Side-chain replacements in a minibinder against a DUF2147 protein

The target is a DUF2147 domain-containing protein from Phenylobacterium. Its site consists of strands bearing aromatic and aliphatic side chains, bordered by loops that contain glycines and acidic residues.

Target sequence: MGPLILAAGLALTLQGISAPDYEGIARDSLGAWSFTSGKIEGKGSVKTTSVGTLFDTPTPFNGNPTPVAWATHTVVFDCQAKTATFLSGANYAVGGALINAAQPAPAAPWTDYTSGFRAVAAEVCAMPQP

The starting binder has 90 residues and meets the site mainly through its first two helices: MDLKLLQFIARVLKFLEKIKDDEDFKKIARELIKVLIRRLKKRKSKTAKEIIEYLEKILELLGKEEFEEAKEVISELREIVEELIREIER

Backbone model:
Amino acid sequence: MGPLILAAGLALTLQGISAPDYEGIARDSLGAWSFTSGKIEGKGSVKTTSVGTLFDTPTPFNGNPTPVAWATHTVVFDCQAKTATFLSGANYAVGGALINAAQPAPAAPWTDYTSGFRAVAAEVCAMPQP
Amino acid sequence: MDLKLLQFIARVLKFLEKIKDDEDFKKIARELIKVLIRRLKKRKSKTAKEIIEYLEKILELLGKEEFEEAKEVISELREIVEELIREIER
């Protein structure tokens, strides 16, 4: 039991060093860049990562009348259901001032989001488990 | 180097230049610069390596809390990246 467990742990560690980084960067027709900003974690068809949205022109976003320049969120992607659940996040104004912490939102289908976010979701779900 | 990645780098650097509060700047810049370095390390070009050297210098300056110098290097790098974009679009 012990020697096999140690060997499996070492092999997993070596494989994880170079492979897990997701490289998706997508720009949508609204002038927003969507990209992963963290490592992709998860098992099977459910993946979790941090997703950033950086606007060329600060834009009302997530119910904020103050224009958002940069937003970051922890997102759970259900790759089978093709839904995304926003857990935590922050919205920042131009100049970097925090506007607010985003409240968690319930799962919503990917079709509710921009083409850039959908491209990120598809790329996250195409990644093998890290 | 692909044009899309260069445009993204320039956009991030431009956003970072506008952050005035030192604590906000340190926090946000470290996060976004690490994002850029991860993308660039997957490229094998001389240009990617040169950009990474600037980004790692910025991270070093942020760790020493040399914020004015970090912003100067950010501005210098943004100008370099914007010139690279113009060369490709020419």

All structures and binding outcomes described here are computed, and none has been measured in an experiment. In each round, a script makes replacements in the template, meaning the best binder so far. They are carried forward only if the variant comes out ahead.

Round 1 changes lysine 4 to arginine and valine 12 to phenylalanine, and the variant comes out behind in the prediction. In helix 1, Arg4 keeps the hydrogen bond to the backbone of target Ile25 but loses the packing against Trp33. The larger Phe12 reaches target Phe35, Leu54 and Trp70, while binder Leu32 loses touch with Phe35, so the ring may displace existing packing.

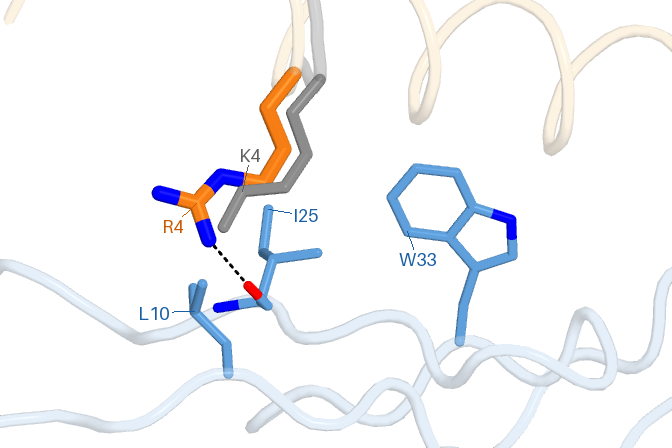
Lysine 4 to arginine, with the old side chain gray, the new one orange, and target residues including Ile25 and Trp33 blue. Here and below, any dashes link polar atoms that lie close in one sampled model; a bond that most other predictions lack is treated as absent in the text.

Round 2 changes glutamate 31 to tyrosine and arginine 39 to glutamate, which puts the design far behind in the prediction. In the template's helix 2, Glu31 rests on target Trp70, and Arg39 hydrogen-bonds to target Gly24 and Thr36. The variant cannot be placed reliably. A new negative charge near target Glu23 may be unfavorable, but its effect is not separated from the tyrosine's.

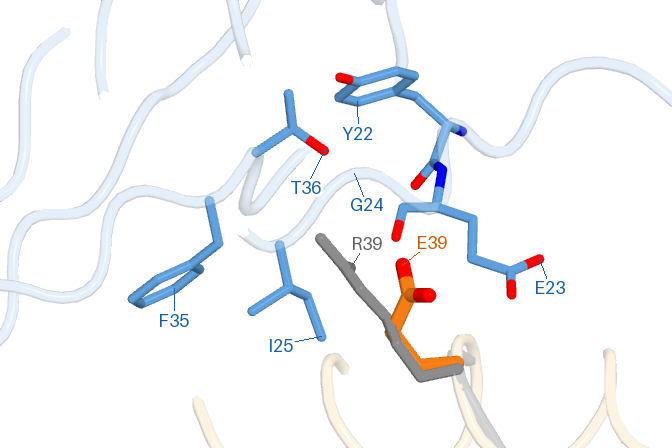
Arginine 39 to glutamate, overlaid on the template's pose beside target Glu23, Gly24 and Thr36.

With arginine 11 to glutamine and aspartate 24 to asparagine, round 3 comes out ahead in the prediction and supplies the new template. Gln11 still lies against target Trp33, Leu54 and Asp56, but gives up arginine's salt bridge and backbone hydrogen bonds. In helix 2, Asn24 bonds to the backbone of target Gly96, which aspartate only grazed. An amide can donate a hydrogen bond where a carboxylate cannot, and this may offset the losses.

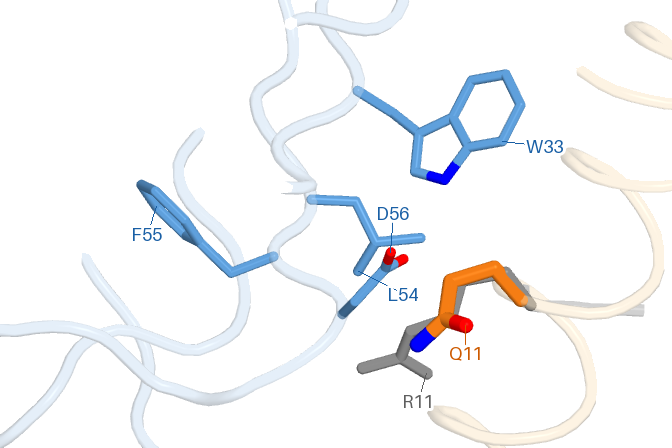
Arginine 11 to glutamine, with target Trp33, Leu54, Phe55 and Asp56.

Round 4 makes a single replacement, lysine 4 to leucine, and comes out ahead in the prediction. The hydrogen bond to the backbone of target Ile25 disappears, while contact with Trp33 remains. A nonpolar side chain appears to suit this aromatic surface better than a charged one. Leu4 joins the template.

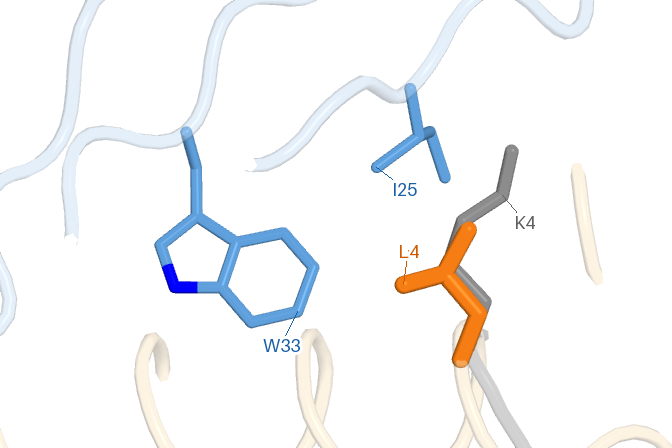
Lysine 4 to leucine, beside target Ile25 and Trp33.

Round 5 combines glutamine 11 to asparagine, lysine 20 to leucine and valine 35 to tyrosine, and falls far behind in the prediction. In the template, Gln11 touches target Leu54 and Asp56, the loop backbone at Lys20 bonds to target Gly95, and Val35 sits against target Phe35 and Ser37. Tyrosine may be too bulky for valine's place, but with no dependable pose the cause stays open.

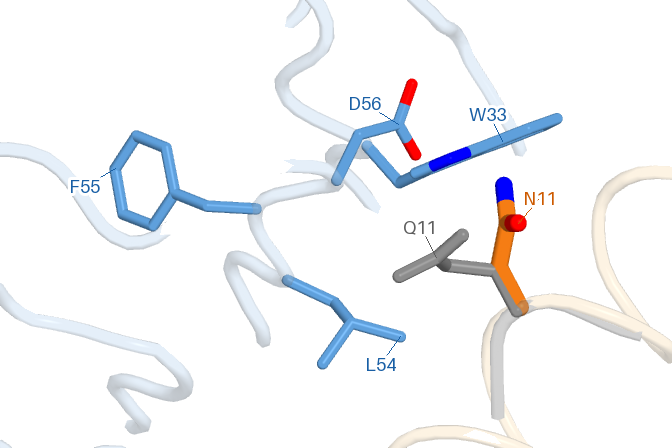
Glutamine 11 to asparagine, overlaid on the template's pose near target Leu54 and Asp56.

In round 6, glutamine 11 to lysine, glutamate 31 to lysine and arginine 39 to leucine leave the variant far behind in the prediction. Lys11 forms a salt bridge with target Asp56, and Lys31 still meets target Trp70. Leu39 touches target Ile25 but cannot make arginine's hydrogen bonds. The binder also shifts, losing the contacts of its Val12 and Lys20. A new salt bridge thus does not ensure a better modelled interface.

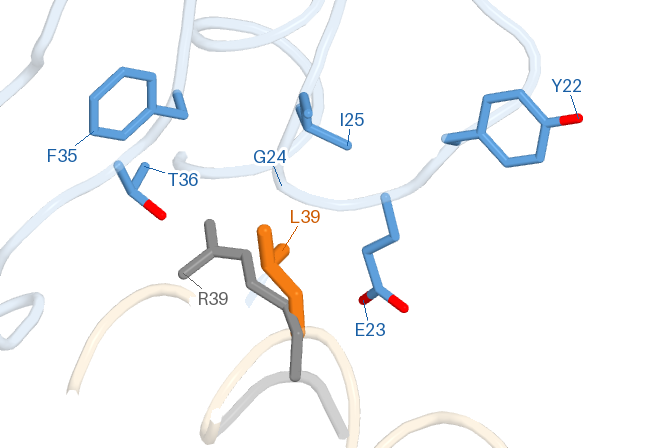
Arginine 39 to leucine, with target Glu23, Gly24, Ile25 and Thr36.

Round 7 changes leucine 5 to isoleucine and glutamine 11 to phenylalanine, and comes out far behind in the prediction. Leu5 of the template only brushes target Ile25, and the variant's placement is uncertain. A nonpolar ring beside target Asp56 could be a poor match, and isoleucine favors helices less than leucine does, but neither is tested alone.

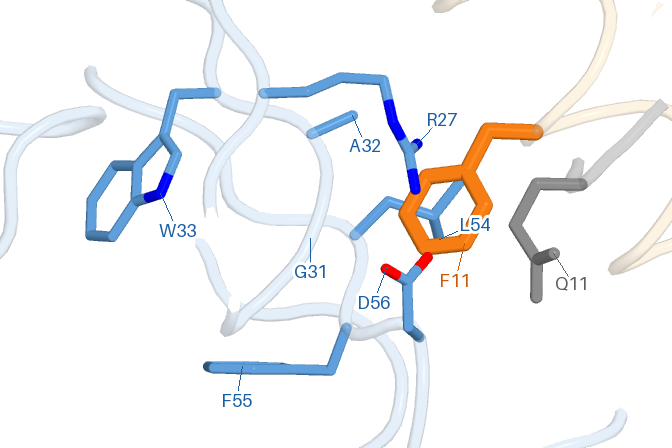
Glutamine 11 to phenylalanine, with target Trp33, Leu54, Phe55 and Asp56.

Round 8, lysine 27 to phenylalanine, finishes about level in the prediction, so the template is unchanged. Either side chain at this helix 2 position makes only glancing contact with target Tyr92. A salt bridge appears between binder Arg39 and target Glu23 without evident benefit.

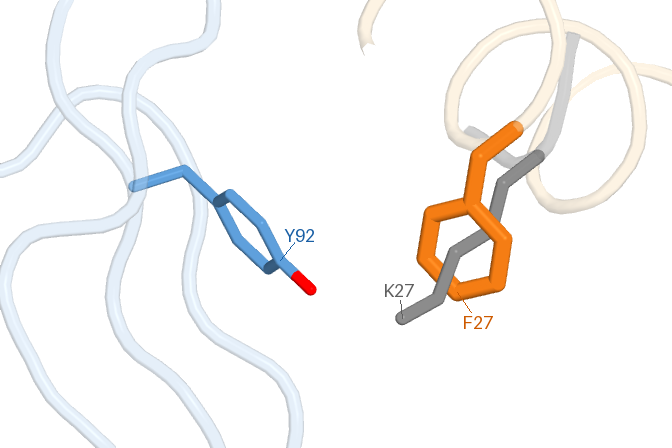
Lysine 27 to phenylalanine, near target Tyr92.

Round 9 combines glutamine 11 to arginine, lysine 27 to phenylalanine and isoleucine 28 to asparagine, and comes out ahead in the prediction. Arg11 recovers its salt bridge with target Asp56 and its hydrogen bonds to the Phe55 and Asp56 backbone. Where Ile28 lay against target Trp70 and Tyr92, Asn28 hydrogen-bonds to Trp70 and the Gly96 backbone. Phe27 now settles against target Tyr92, perhaps because the smaller neighbor leaves it room. The credit cannot be divided, and all three replacements enter the template.

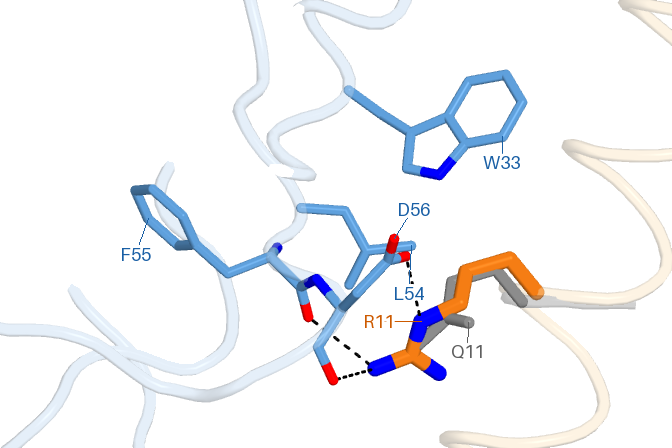
Glutamine 11 to arginine, with target Trp33, Leu54, Phe55 and Asp56.

In round 10, isoleucine 19 to arginine puts the design far behind in the prediction. Ile19, in the loop between the first two helices, lies against target Gly95, whereas the variant finds no convincing pose. Glycine leaves the backbone exposed, and a compact nonpolar side chain probably covers it better than a long charged one.

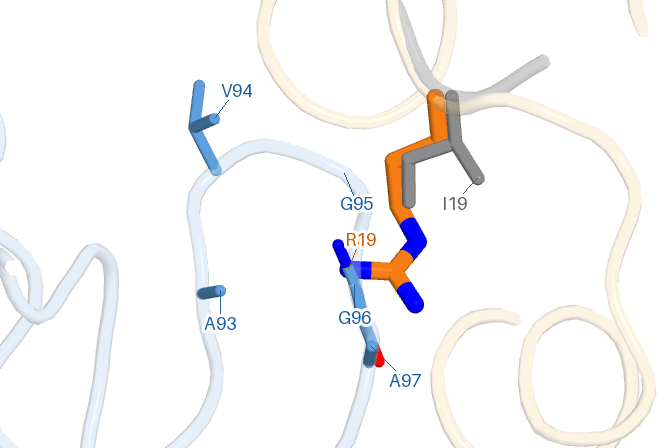
Isoleucine 19 to arginine, overlaid on the template's pose beside target Val94, Gly95 and Gly96.

Round 11 changes glutamine 7 to glutamate and asparagine 28 to isoleucine, and comes out far behind in the prediction. In helix 1, Glu7 stays on target Trp33 and adds a salt bridge to target Arg27. Ile28 trades asparagine's hydrogen bonds for packing against target Trp70 and Tyr92, and binder Phe27 loses its contact with that tyrosine. This fits the idea that Asn28 and Phe27 work together, although Glu7 may also carry a cost.

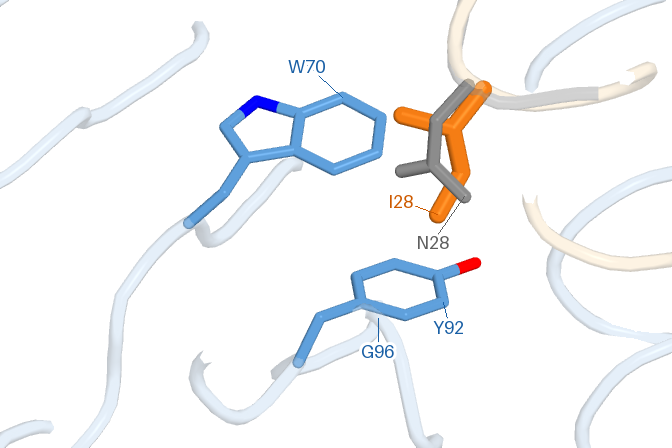
Asparagine 28 to isoleucine near target Trp70, Tyr92 and Gly96, with the template overlaid on the variant's pose.

With phenylalanine 8 to histidine and phenylalanine 15 to threonine, round 12 lands far behind in the prediction. On the template's helix 1, Phe8 covers target Ile25, Trp33 and Phe35, and Phe15 covers target Ala69, Trp70 and Val94. The variant has no reliable placement, plausibly because smaller, more polar side chains bury these hydrophobic patches poorly.

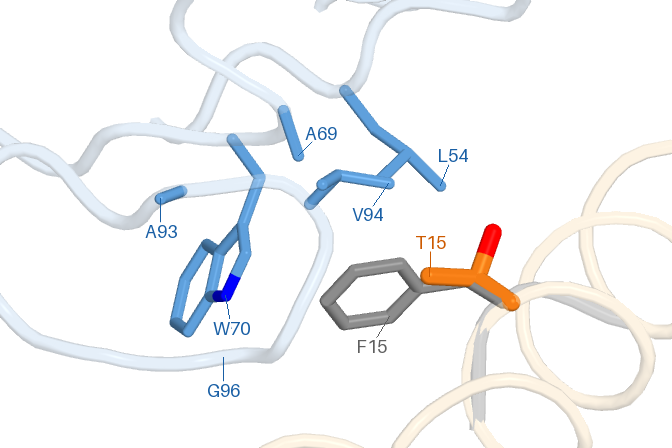
Phenylalanine 15 to threonine, overlaid on the template's pose near target Ala69, Trp70 and Val94.

Round 13 tests arginine 39 to leucine alone and comes out about even in the prediction, leaving the template as it is. Leucine gives up the hydrogen bonds to target Gly24 and Thr36 but lies against Gly24 and Ile25, and binder Phe8 gains contact with target Leu54. Those bonds therefore seem dispensable here, suggesting that the setback in round 6 involves the lysines or that round's different template.

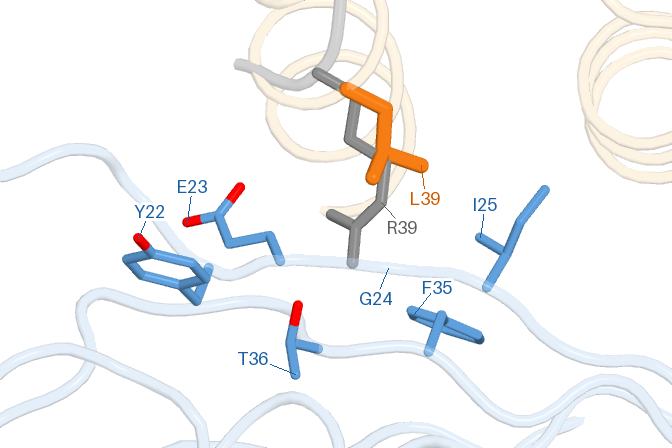
Arginine 39 to leucine, beside target Gly24, Ile25 and Thr36.

Round 14 combines phenylalanine 8 to alanine, arginine 38 to glutamate and arginine 39 to alanine, and ends far behind in the prediction. No trustworthy pose emerges. Alanine removes the ring that spans target Ile25, Trp33 and Phe35, and glutamate reverses the charge of a helix 2 residue bonded to the backbone of target Ser37. The missing ring is a plausible cause, but any of the three replacements could contribute.

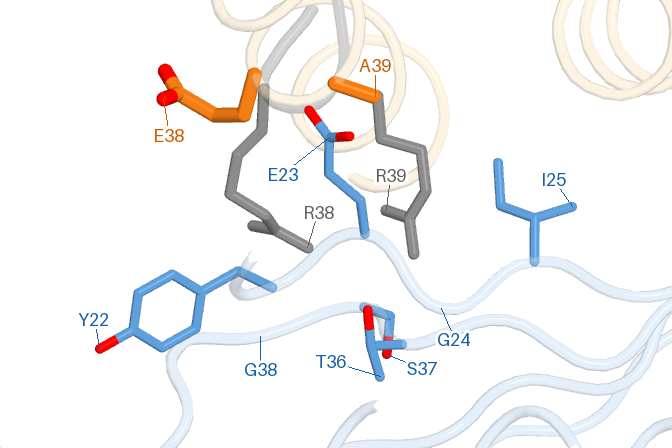
Arginine 39 to alanine and arginine 38 to glutamate, overlaid on the template's pose near target Glu23, Ile25, Thr36 and Ser37.

Round 15 changes aspartate 2 to serine, arginine 39 to leucine and threonine 47 to isoleucine, and the variant comes out ahead in the prediction, becoming the template. Near the binder's amino terminus, Ser2 hydrogen-bonds to target Glu23, where aspartate had no lasting contact and may have been repelled. Leu39 again meets target Gly24 and Ile25, and binder Leu5 now rests on Ile25 too. Position 47, in helix 3, has no consistent target contact before or after. Since Leu39 alone makes little difference, the gain presumably needs at least one of the other replacements.

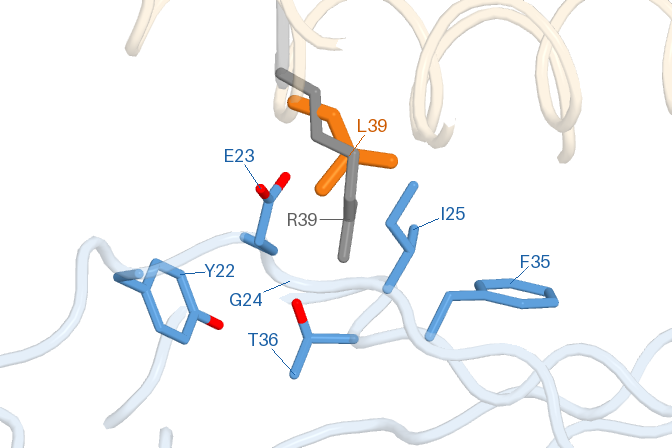
Arginine 39 to leucine, with target Glu23, Gly24 and Ile25.

In round 16, phenylalanine 8 to proline and asparagine 28 to leucine come out far behind in the prediction. The variant cannot be positioned with confidence. Proline removes the ring from the patch around target Trp33 and is likely to distort helix 1, while leucine cannot reproduce the hydrogen bonds to target Trp70 and Gly96.

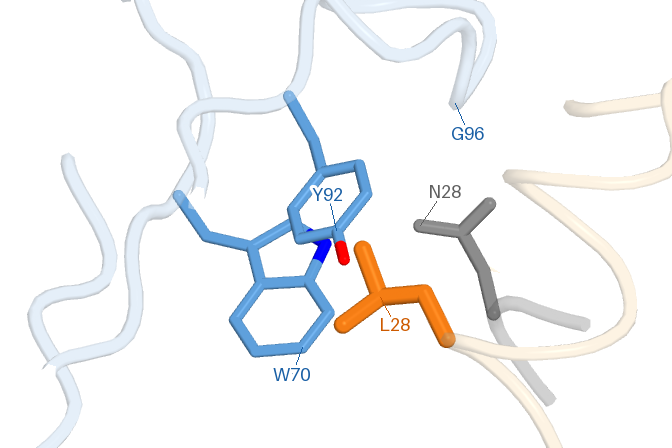
Asparagine 28 to leucine, overlaid on the template's pose beside target Trp70, Tyr92 and Gly96.

Round 17 changes asparagine 24 to glutamine and glutamate 31 to aspartate, and comes out behind in the prediction. The longer Gln24 reaches target Ala97 as well as Gly96, and the shorter Asp31 still touches target Trp70. Binder Phe27 parts from target Tyr92, which may matter, but the contacts otherwise explain little.

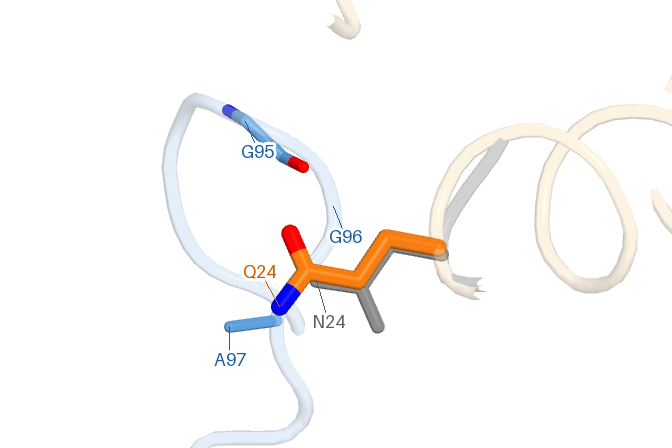
Asparagine 24 to glutamine, with target Gly95, Gly96 and Ala97.

With asparagine 28 to arginine and arginine 38 to leucine, round 18 falls behind in the prediction. Arg28 keeps a hydrogen bond to the backbone of target Gly96, loses the one to Trp70, and extends onto Tyr92, which binder Phe27 no longer contacts. Leu38 touches target Gly38 as arginine did, and binder Arg11 loses its bond to the backbone of target Asp56. Crowding at position 28 is a possible explanation.

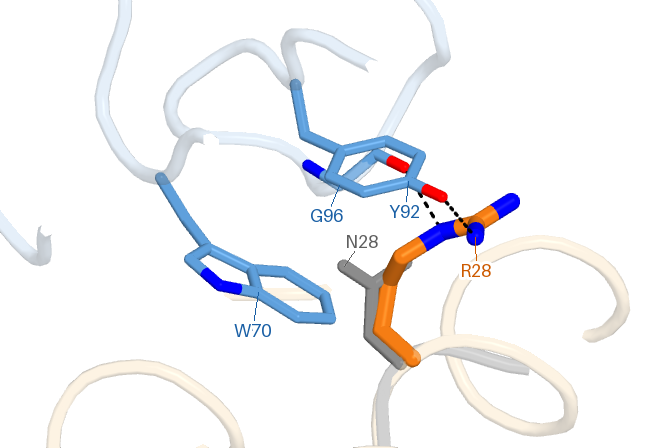
Asparagine 28 to arginine, with target Trp70, Tyr92 and Gly96.

The best design overall is that of round 15, which comes out far ahead of the start in the prediction and has a confidently modelled interface. It carries aspartate 2 to serine, lysine 4 to leucine, aspartate 24 to asparagine, lysine 27 to phenylalanine, isoleucine 28 to asparagine, arginine 39 to leucine and threonine 47 to isoleucine. Position 11 is back to its original arginine.

Final sequence: MSLLLLQFIARVLKFLEKIKDDENFKFNARELIKVLIRLLKKRKSKIAKEIIEYLEKILELLGKEEFEEAKEVISELREIVEELIREIER

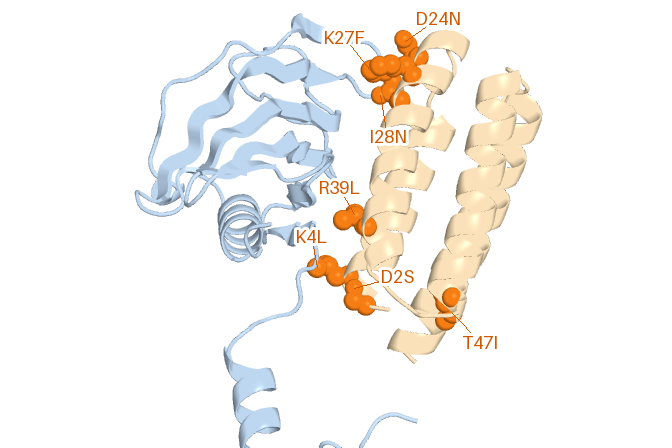
The final complex, with the target pale blue, the binder pale orange, and side chains that differ from the start as orange spheres.

Against this target, the predictions favor a hydrophobic face on helix 1, with Leu4, Leu5 and Phe8 over the patch formed by target Ile25, Trp33 and Phe35, and Phe15 over target Ala69 and Trp70. Binder Leu32 and Val35 extend this cover from helix 2, and nonpolar Ile19 lies against target Gly95. At the edges they favor matched polar groups: Asn28 for target Trp70 and Gly96, Asn24 beside the same loop, Ser2 for target Glu23, and Arg11 for target Asp56, although glutamine also serves there. Phe27 is favored on target Tyr92 when Asn28 is its neighbor, and binder position 39 accepts arginine or leucine.

Among the retained replacements, only Leu4 shows a predicted gain on its own, and the clearest one to avoid is arginine at binder position 19. On the weaker evidence of combined replacements, the predictions also disfavor removing the binder's rings at 8 and 15, exchanging Asn28 for a larger or nonpolar residue, adding aromatic bulk at 11, 12, 31 or 35, and placing acidic side chains at 38 or 39.